Designing a minibinder against 2-(R)-hydroxypropyl-CoM dehydrogenase

The surface this binder covers on 2-(R)-hydroxypropyl-CoM dehydrogenase consists of two helices and a short stretch of loop, with a mix of nonpolar, polar and charged side chains. The binder is a 68-residue miniprotein that meets it mainly with its first two helices. Every structure and outcome here comes from a computer prediction, and none has been measured in the lab.

Target sequence: MNSIMTELETYLTNYWKNKKVLITGGTAGLGKSLTEQLLKLGAEVAIVARNKSNLNELKEKYPNLIIISADVSEVDDTHKISGQTIGQLEGIDVLINNASTLGVTPLKLLIDTQCETLEKVIETNLIGPFRLIKAVLPTMLLENSGLIINISSDAAKSSYPQWGSYSISKAALDHLTSVWREELTNSGVQIVSIDPSDMHTAMHLAAIPDADITQLYEPKEVAKDLLHFIANNQFTQSRFSADEWRITL

Starting binder sequence: SDEEQLQRRIRLLFLLAEFQFIYRKLETGDKEEAKEYAREIALKEAKKFPDQFEKIKEAVEKFIDTLS

Predicted starting complex, target first:
Amino acid sequence: MNSIMTELETYLTNYWKNKKVLITGGTAGLGKSLTEQLLKLGAEVAIVARNKSNLNELKEKYPNLIIISADVSEVDDTHKISGQTIGQLEGIDVLINNASTLGVTPLKLLIDTQCETLEKVIETNLIGPFRLIKAVLPTMLLENSGLIINISSDAAKSSYPQWGSYSISKAALDHLTSVWREELTNSGVQIVSIDPSDMHTAMHLAAIPDADITQLYEPKEVAKDLLHFIANNQFTQSRFSADEWRITL
Amino acid sequence: SDEEQLQRRIRLLFLLAEFQFIYRKLETGDKEEAKEYAREIALKEAKKFPDQFEKIKEAVEKFIDTLS
Repeated sequence: MNSIMTELETYLTNYWKNKKVLITGGTAGLGKSLTEQLLKLGAEVAIVARNKSNLNELKEKYPNLIIISADVSEVDDTHKISGQTIGQLEGIDVLINNASTLGVTPLKLLIDTQCETLEKVIETNLIGPFRLIKAVLPTMLLENSGLIINISSDAAKSSYPQWGSYSISKAALDHLTSVWREELTNSGVQIVSIDPSDMHTAMHLAAIPDADITQLYEPKEVAKDLLHFIANNQFTQSRFSADEWRITL
Repeated sequence: SDEEQLQRRIRLLFLLAEFQFIYRKLETGDKEEAKEYAREIALKEAKKFPDQFEKIKEAVEKFIDTLS
């Protein structure tokens, strides 16, 4: 056994063991991979998803997992999410805002996009995270400790035709992250947005049905990299693009 | 200062209590039970600050009485 690799695995476990983590969108793609890996590292995890069947499947495999059937775009569900998490975990160390929507697929140019689609995408990808951050921040601030990770996208920085509603929502999420980072200076609470790179997920394939899957990263590899990045980083900036944090191995 | 820290902690506990009250009231429809639930959560958190606990408790209980 390589002793350097054993020390790195021990460090990762030491960081994540007993961390209280809330993940939205925890039953698919990156969220599922994060959930499973965090549980194996000994974290206490609560996840949010709309699909009860998918939640129950994970709960059967991981009996200590806390599952919350809810929609982050609904204000009453935001209260349910934060209340059940705080009540059952007795605090939150890390919030991962990962739940996201493209709105309607196939994707359309902005001139062809219904206003209701943009509204829905904003409600899920921006307003949901905003509400949930407000709900958990008091506990983090009282502890002078906490981490908020907003899962962003390259689309927040690049102006791809047809990705308009999604791009707008992620650009707004990046800016919301930046503003809150300034407000949280010296509070012990950190907030950062992370571009996870293009991944082999149902969401990506809904956007690009004929995507070349050999050019996509597997969510389990991205999740592993992200958990290492978090354990070893001081978050010196508000946004990290994929090339700034992904392991090149 | 100590006084600024106390007022910050009280404000944060008010926010926590209010969110827990809203959650519990939505879940049970019982306003008075929701107040008790919010009180329990906020005071449990306040015990982490033993030097200030009695001042915080007075403020929190007064605030809880105003929730509707």

Each trial makes one or more substitutions in the current lead, which at first is the starting binder, and is judged against that lead.

Trial 1. Q: What does Y23L do in the binder's first helix, where the tyrosine rests against target H79, K80, G83 and Q84? A: It brings a large predicted loss, and the variant cannot be placed on the target with confidence. Glycine has no side chain, so G83 probably leaves a shallow space that a flat ring covers better than a branched leucine. Y23 stays.

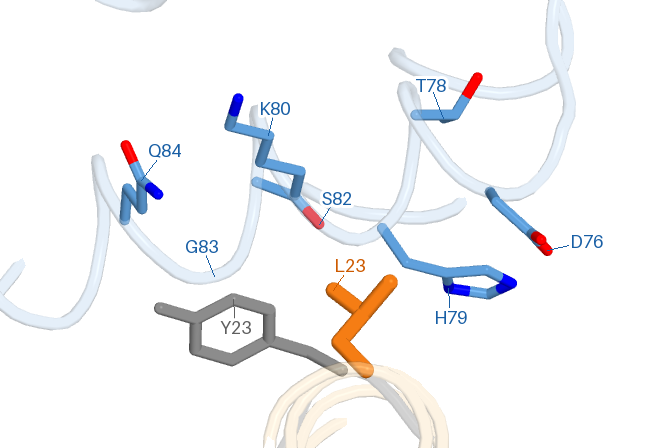
Y23L laid onto the earlier design's pose near target H79, K80, G83 and Q84, with the old side chain in gray, the new one in orange and target residues in blue. In every panel, a dashed line is a polar contact in that particular model; the text goes by what most predictions agree on, which may be fewer bonds.

Trial 2. Q: Binder E36, in the second helix, has no consistent contact with the target, so how does the charge reversal E36R fare? A: The prediction is essentially unchanged. The arginine finds no lasting partner either, which likely explains why the sign of the charge matters so little here. The substitution is not kept.

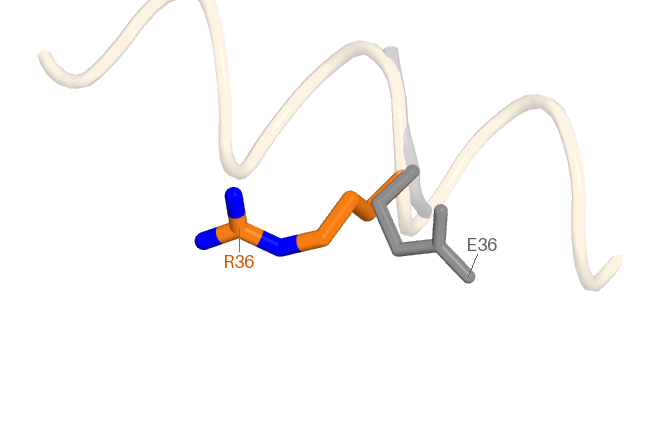
E36R, with no target residue near enough to draw.

Trial 3. Q: Q20 in the binder's first helix grazes target G83 and I86, and Y37 in the second grazes G83 and G87. What happens with Q20I and Y37T together? A: The pair comes out far behind in the prediction, with no reliable binding arrangement, and is dropped. Such light contacts hardly explain so large an effect. Both new residues branch close to the backbone, which helices tend to disfavor, but the trial cannot assign the loss to either one.

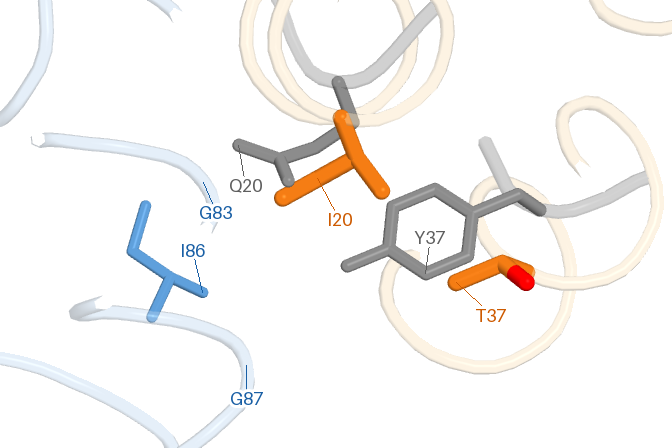
Q20I and Y37T beside target G83, I86 and G87.

Trial 4. Q: Binder E45, in the second helix, lies close to the like charge of target E143. What is the effect of E45F? A: This substitution is expected to enhance affinity. The phenylalanine settles against target I86, T139 and L142, a largely nonpolar patch spanning both target helices. It plausibly helps by covering that patch while also removing the repulsion between glutamates. The E45F design becomes the current lead.

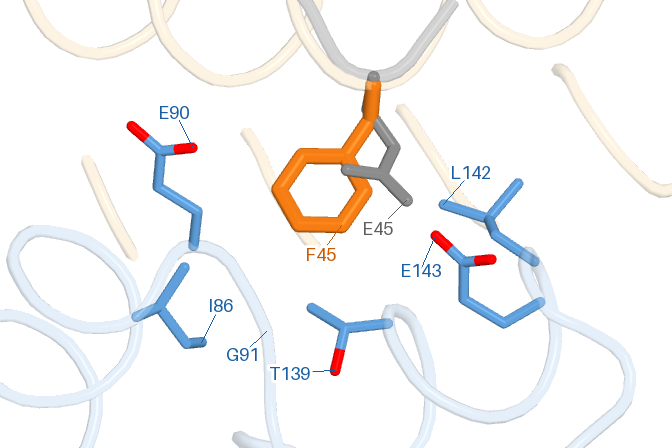
E45F among target I86, E90, T139, L142 and E143.

Trial 5. Q: With binder F45 lying against target I86, T139 and L142, how does F45L compare? A: The result is a large predicted loss, and no dependable pose emerges. Leucine is also uncharged and nonpolar, so those properties alone seem insufficient, and the ring's reach and shape probably matter. The contacts do not explain why leucine loses the pose when the original glutamate held one. F45 remains.

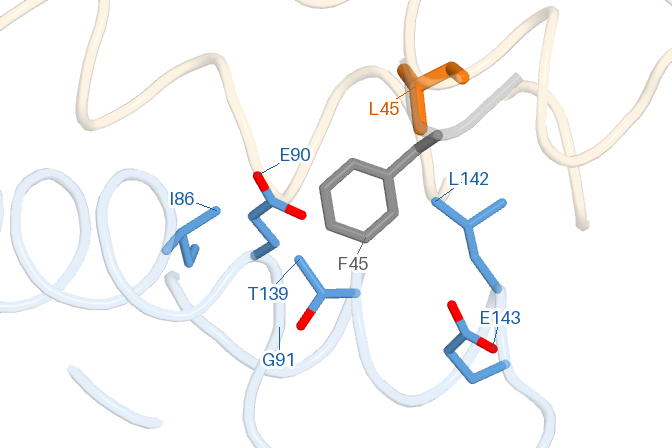
F45L laid onto the earlier design's pose near target I86, T139, L142 and E143.

Trial 6. Q: What comes of Q20M, at a binder glutamine that only brushes target S82, G83 and I86? A: It finishes about level with the current lead in the prediction. The methionine sits more firmly against G83 and I86, but binder L26 loses its contact with target H79, and the two changes may offset each other. Q20 is retained.

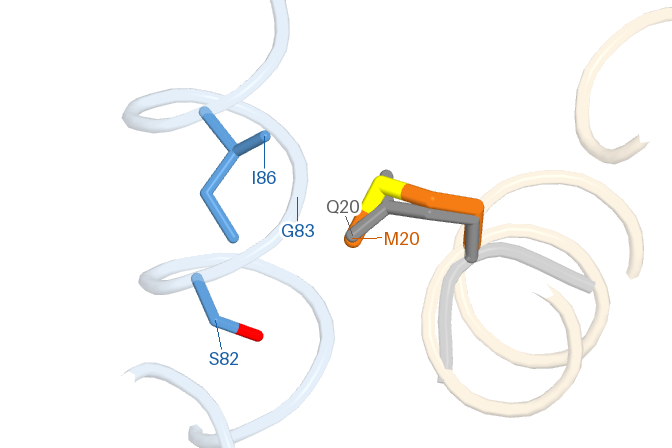
Q20M next to target S82, G83 and I86.

Trial 7. Q: How does Y23L fare in a binder that now carries F45, with the tyrosine still against target H79, K80, G83 and Q84? A: Once again it is expected to reduce affinity sharply, and the model offers no trustworthy placement. The added packing at position 45 apparently cannot stand in for the ring at 23, so the current lead is unchanged.

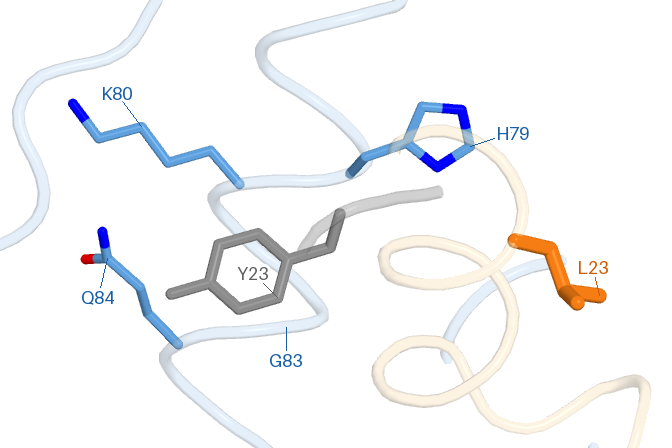
Y23L laid onto the earlier design's pose, with target H79, K80, G83 and Q84.

Trial 8. Q: Binder Y23 covers target H79, K80, G83 and Q84, while K48 in the second helix leans on target E143 and forms a salt bridge with it. What do Y23E and K48N do together? A: They fall far behind in the prediction and leave the pose uncertain. Glutamate lacks the ring's broad face, and asparagine is neutral and cannot form a salt bridge. The Y23L trials suggest that losing the ring could be enough, so the separate cost of K48N is unknown. Neither is kept.

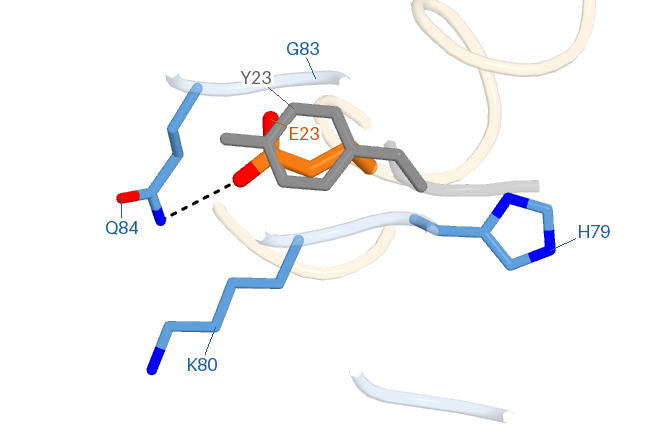
Y23E near target H79, K80, G83 and Q84.

Trial 9. Q: L16 in the binder's first helix contacts target T139, and F45 contacts I86, T139 and L142. What follows from combining L16V and F45M? A: A predicted loss follows. The valine touches target P138 instead of T139, and the methionine keeps T139 but gives up I86 and L142. Thinner coverage of the nonpolar patch is a likely cause, though the two substitutions cannot be weighed separately. The current lead keeps L16 and F45.

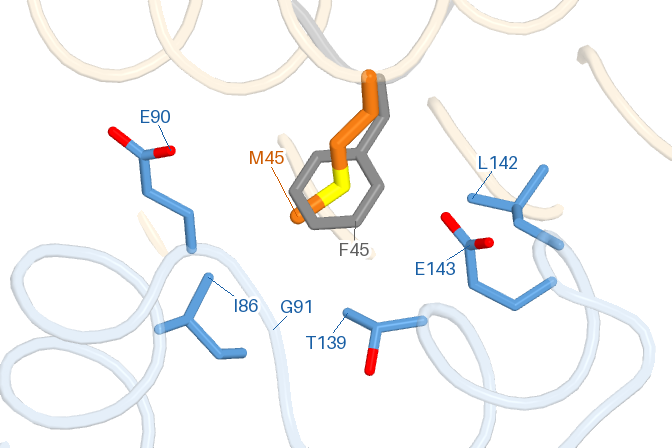
F45M with target I86, T139, L142 and E143.

Trial 10. Q: What does L16Q do on its own, given the binder leucine's contact with target T139? A: It is expected to reduce affinity greatly, and the binder no longer docks convincingly. Glutamine is similar in size, but its amide needs hydrogen-bond partners, which this largely nonpolar spot probably fails to supply. L16 stays.

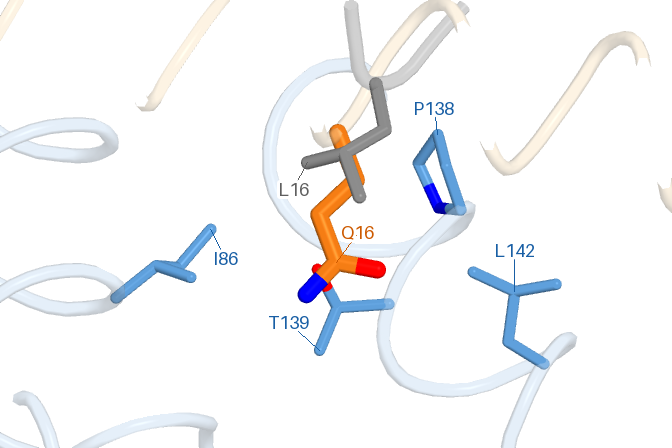
L16Q amid target I86, P138, T139 and L142.

Trial 11. Q: R8 in the binder's first helix skims target L141 and N144, and K47 in the second makes no stable target contact. How do R8Y and K47A fare as a pair? A: They come out ahead in the prediction. The tyrosine only grazes L141 and the alanine has no regular partner, so the contacts do not explain the gain. The pair removes two positive charges, and alanine suits helices, but neither substitution can be credited alone. Both join E45F in the current lead.

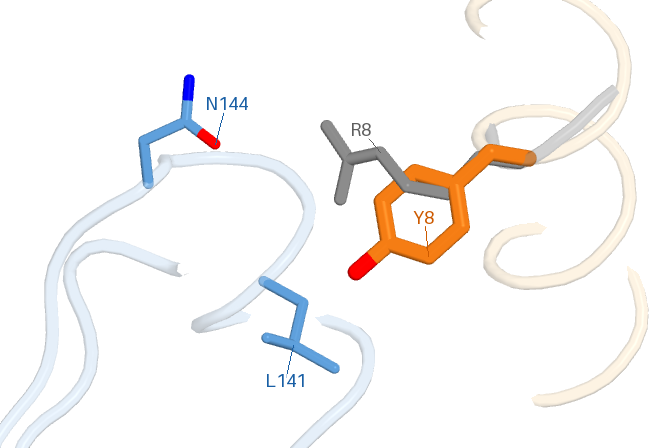
R8Y beside target L141 and N144.

Trial 12. Q: Binder R9, in the first helix, lies against target L142. What is the effect of R9W? A: The predicted loss is large, with no well-defined pose. Arginine can lay its flexible carbon chain on a leucine while leaving its charged tip in water. The bulky, rigid tryptophan may not fit around L142, which binder L12, L13, F45 and F49 also contact. R9 is retained.

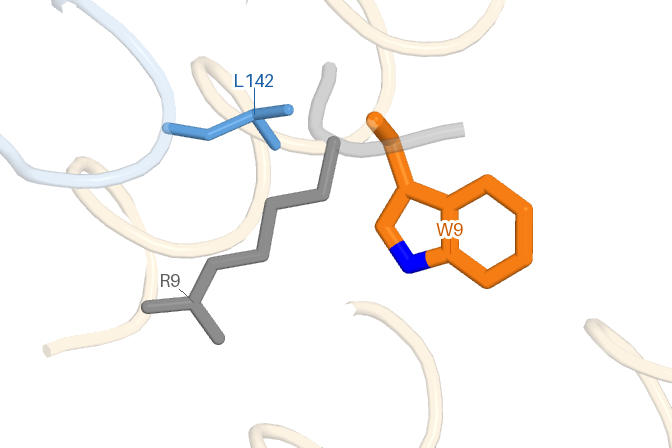
R9W laid onto the earlier design's pose next to target L142.

Trial 13. Q: What happens with S68N at the binder's C-terminus, where the serine has no persistent target contact? A: There is no appreciable predicted change. The asparagine also stays out of the interface, so the target probably senses little difference between these small polar residues. The current lead stands.

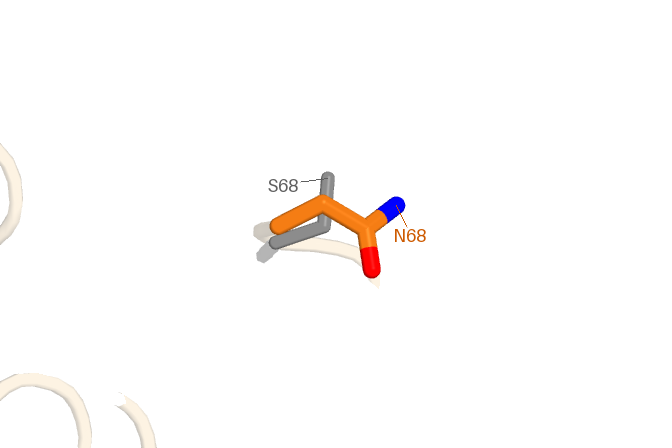
S68N, with no target residue within drawing range.

Trial 14. Q: F19 in the binder's first helix nestles against target H79, K134 and A135. What does F19D do? A: It yields a predicted gain. The aspartate forms hydrogen bonds with target H79 and S82, while the ring's packing disappears and binder L26 loses contact with H79. Satisfying the histidine and the serine hydroxyl seems to be worth more here than covering the area with a ring. F19D enters the current lead.

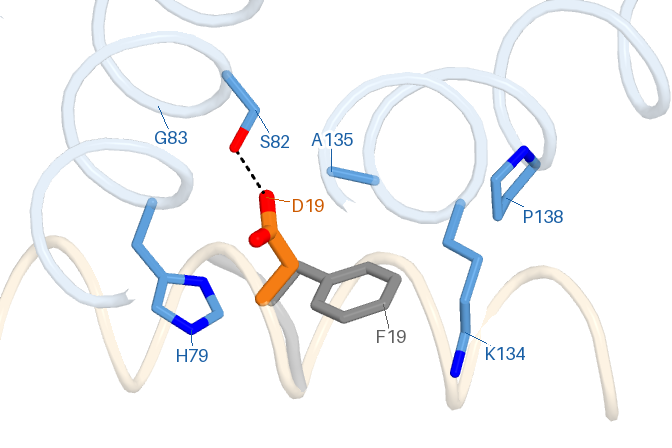
F19D among target H79, S82, K134 and A135.

Trial 15. Q: Binder D19 hydrogen-bonds to target H79 and S82, and Y23 rests on H79, K80, G83 and Q84. How do D19A and Y23F compare with that arrangement? A: The pair comes out behind in the prediction. F23 preserves the tyrosine's contacts and binder L26 regains H79, but A19 makes no lasting contact with the target. The missing hydrogen bonds are the likelier cause, although a role for the tyrosine hydroxyl cannot be excluded. Neither substitution is adopted.

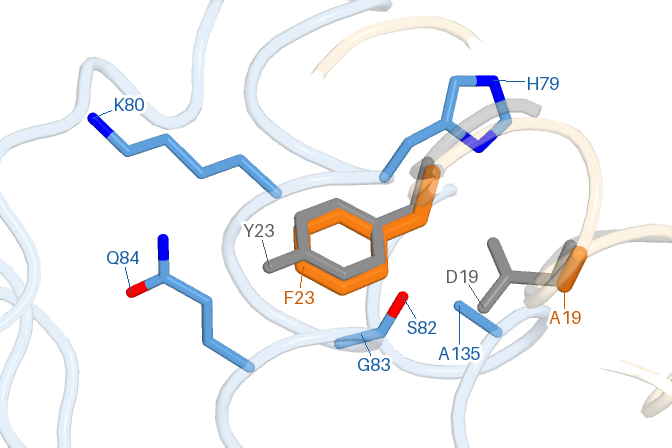
D19A and Y23F near target H79, K80, S82, G83 and Q84.

The best design overall is the one from trial 14, carrying R8Y, F19D, E45F and K47A. It comes out far ahead of the starting binder in the prediction, and its interface is modelled with confidence.

Final binder sequence: SDEEQLQYRIRLLFLLAEDQFIYRKLETGDKEEAKEYAREIALKFAAKFPDQFEKIKEAVEKFIDTLS

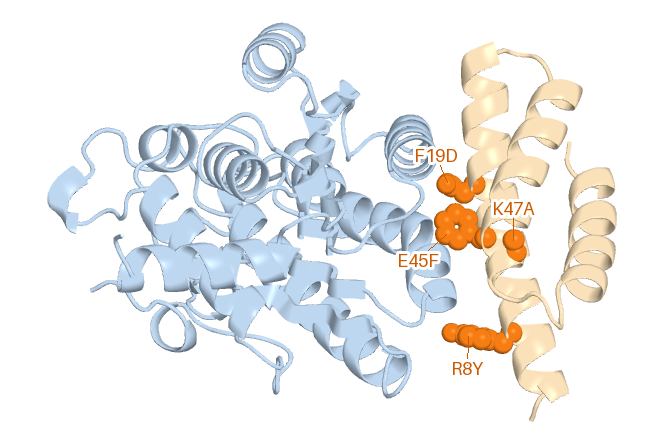
The whole final complex, with the target in pale blue, the binder in pale orange and the side chains that differ from the start as orange spheres.

What does this target want from a binder? The predictions favor close nonpolar coverage of target I86, P138, T139, L141 and L142, led by phenylalanine at binder position 45 and leucine at 16. Binder L12, L13, L15, F49 and the flexible R9 complete that cover, though of these only R9 is tested. Along the target helix bearing H79, the predictions favor an aromatic ring at binder position 23, lying over G83, and a hydrogen-bond acceptor such as aspartate at 19, facing H79 and S82. Binder K44 and K48 form modelled salt bridges with target E90 and E143, but no trial isolates their value. Y8 and A47 are favored as a pair, for reasons that remain unclear.

The predictions argue against giving up the ring at binder position 23, placing leucine or glutamate at 45, putting a polar amide at 16, or crowding position 9 with tryptophan. They also disfavor Q20I together with Y37T, while the substitutions tried at 36 and 68, which lack steady contact with the target, offer no computed benefit.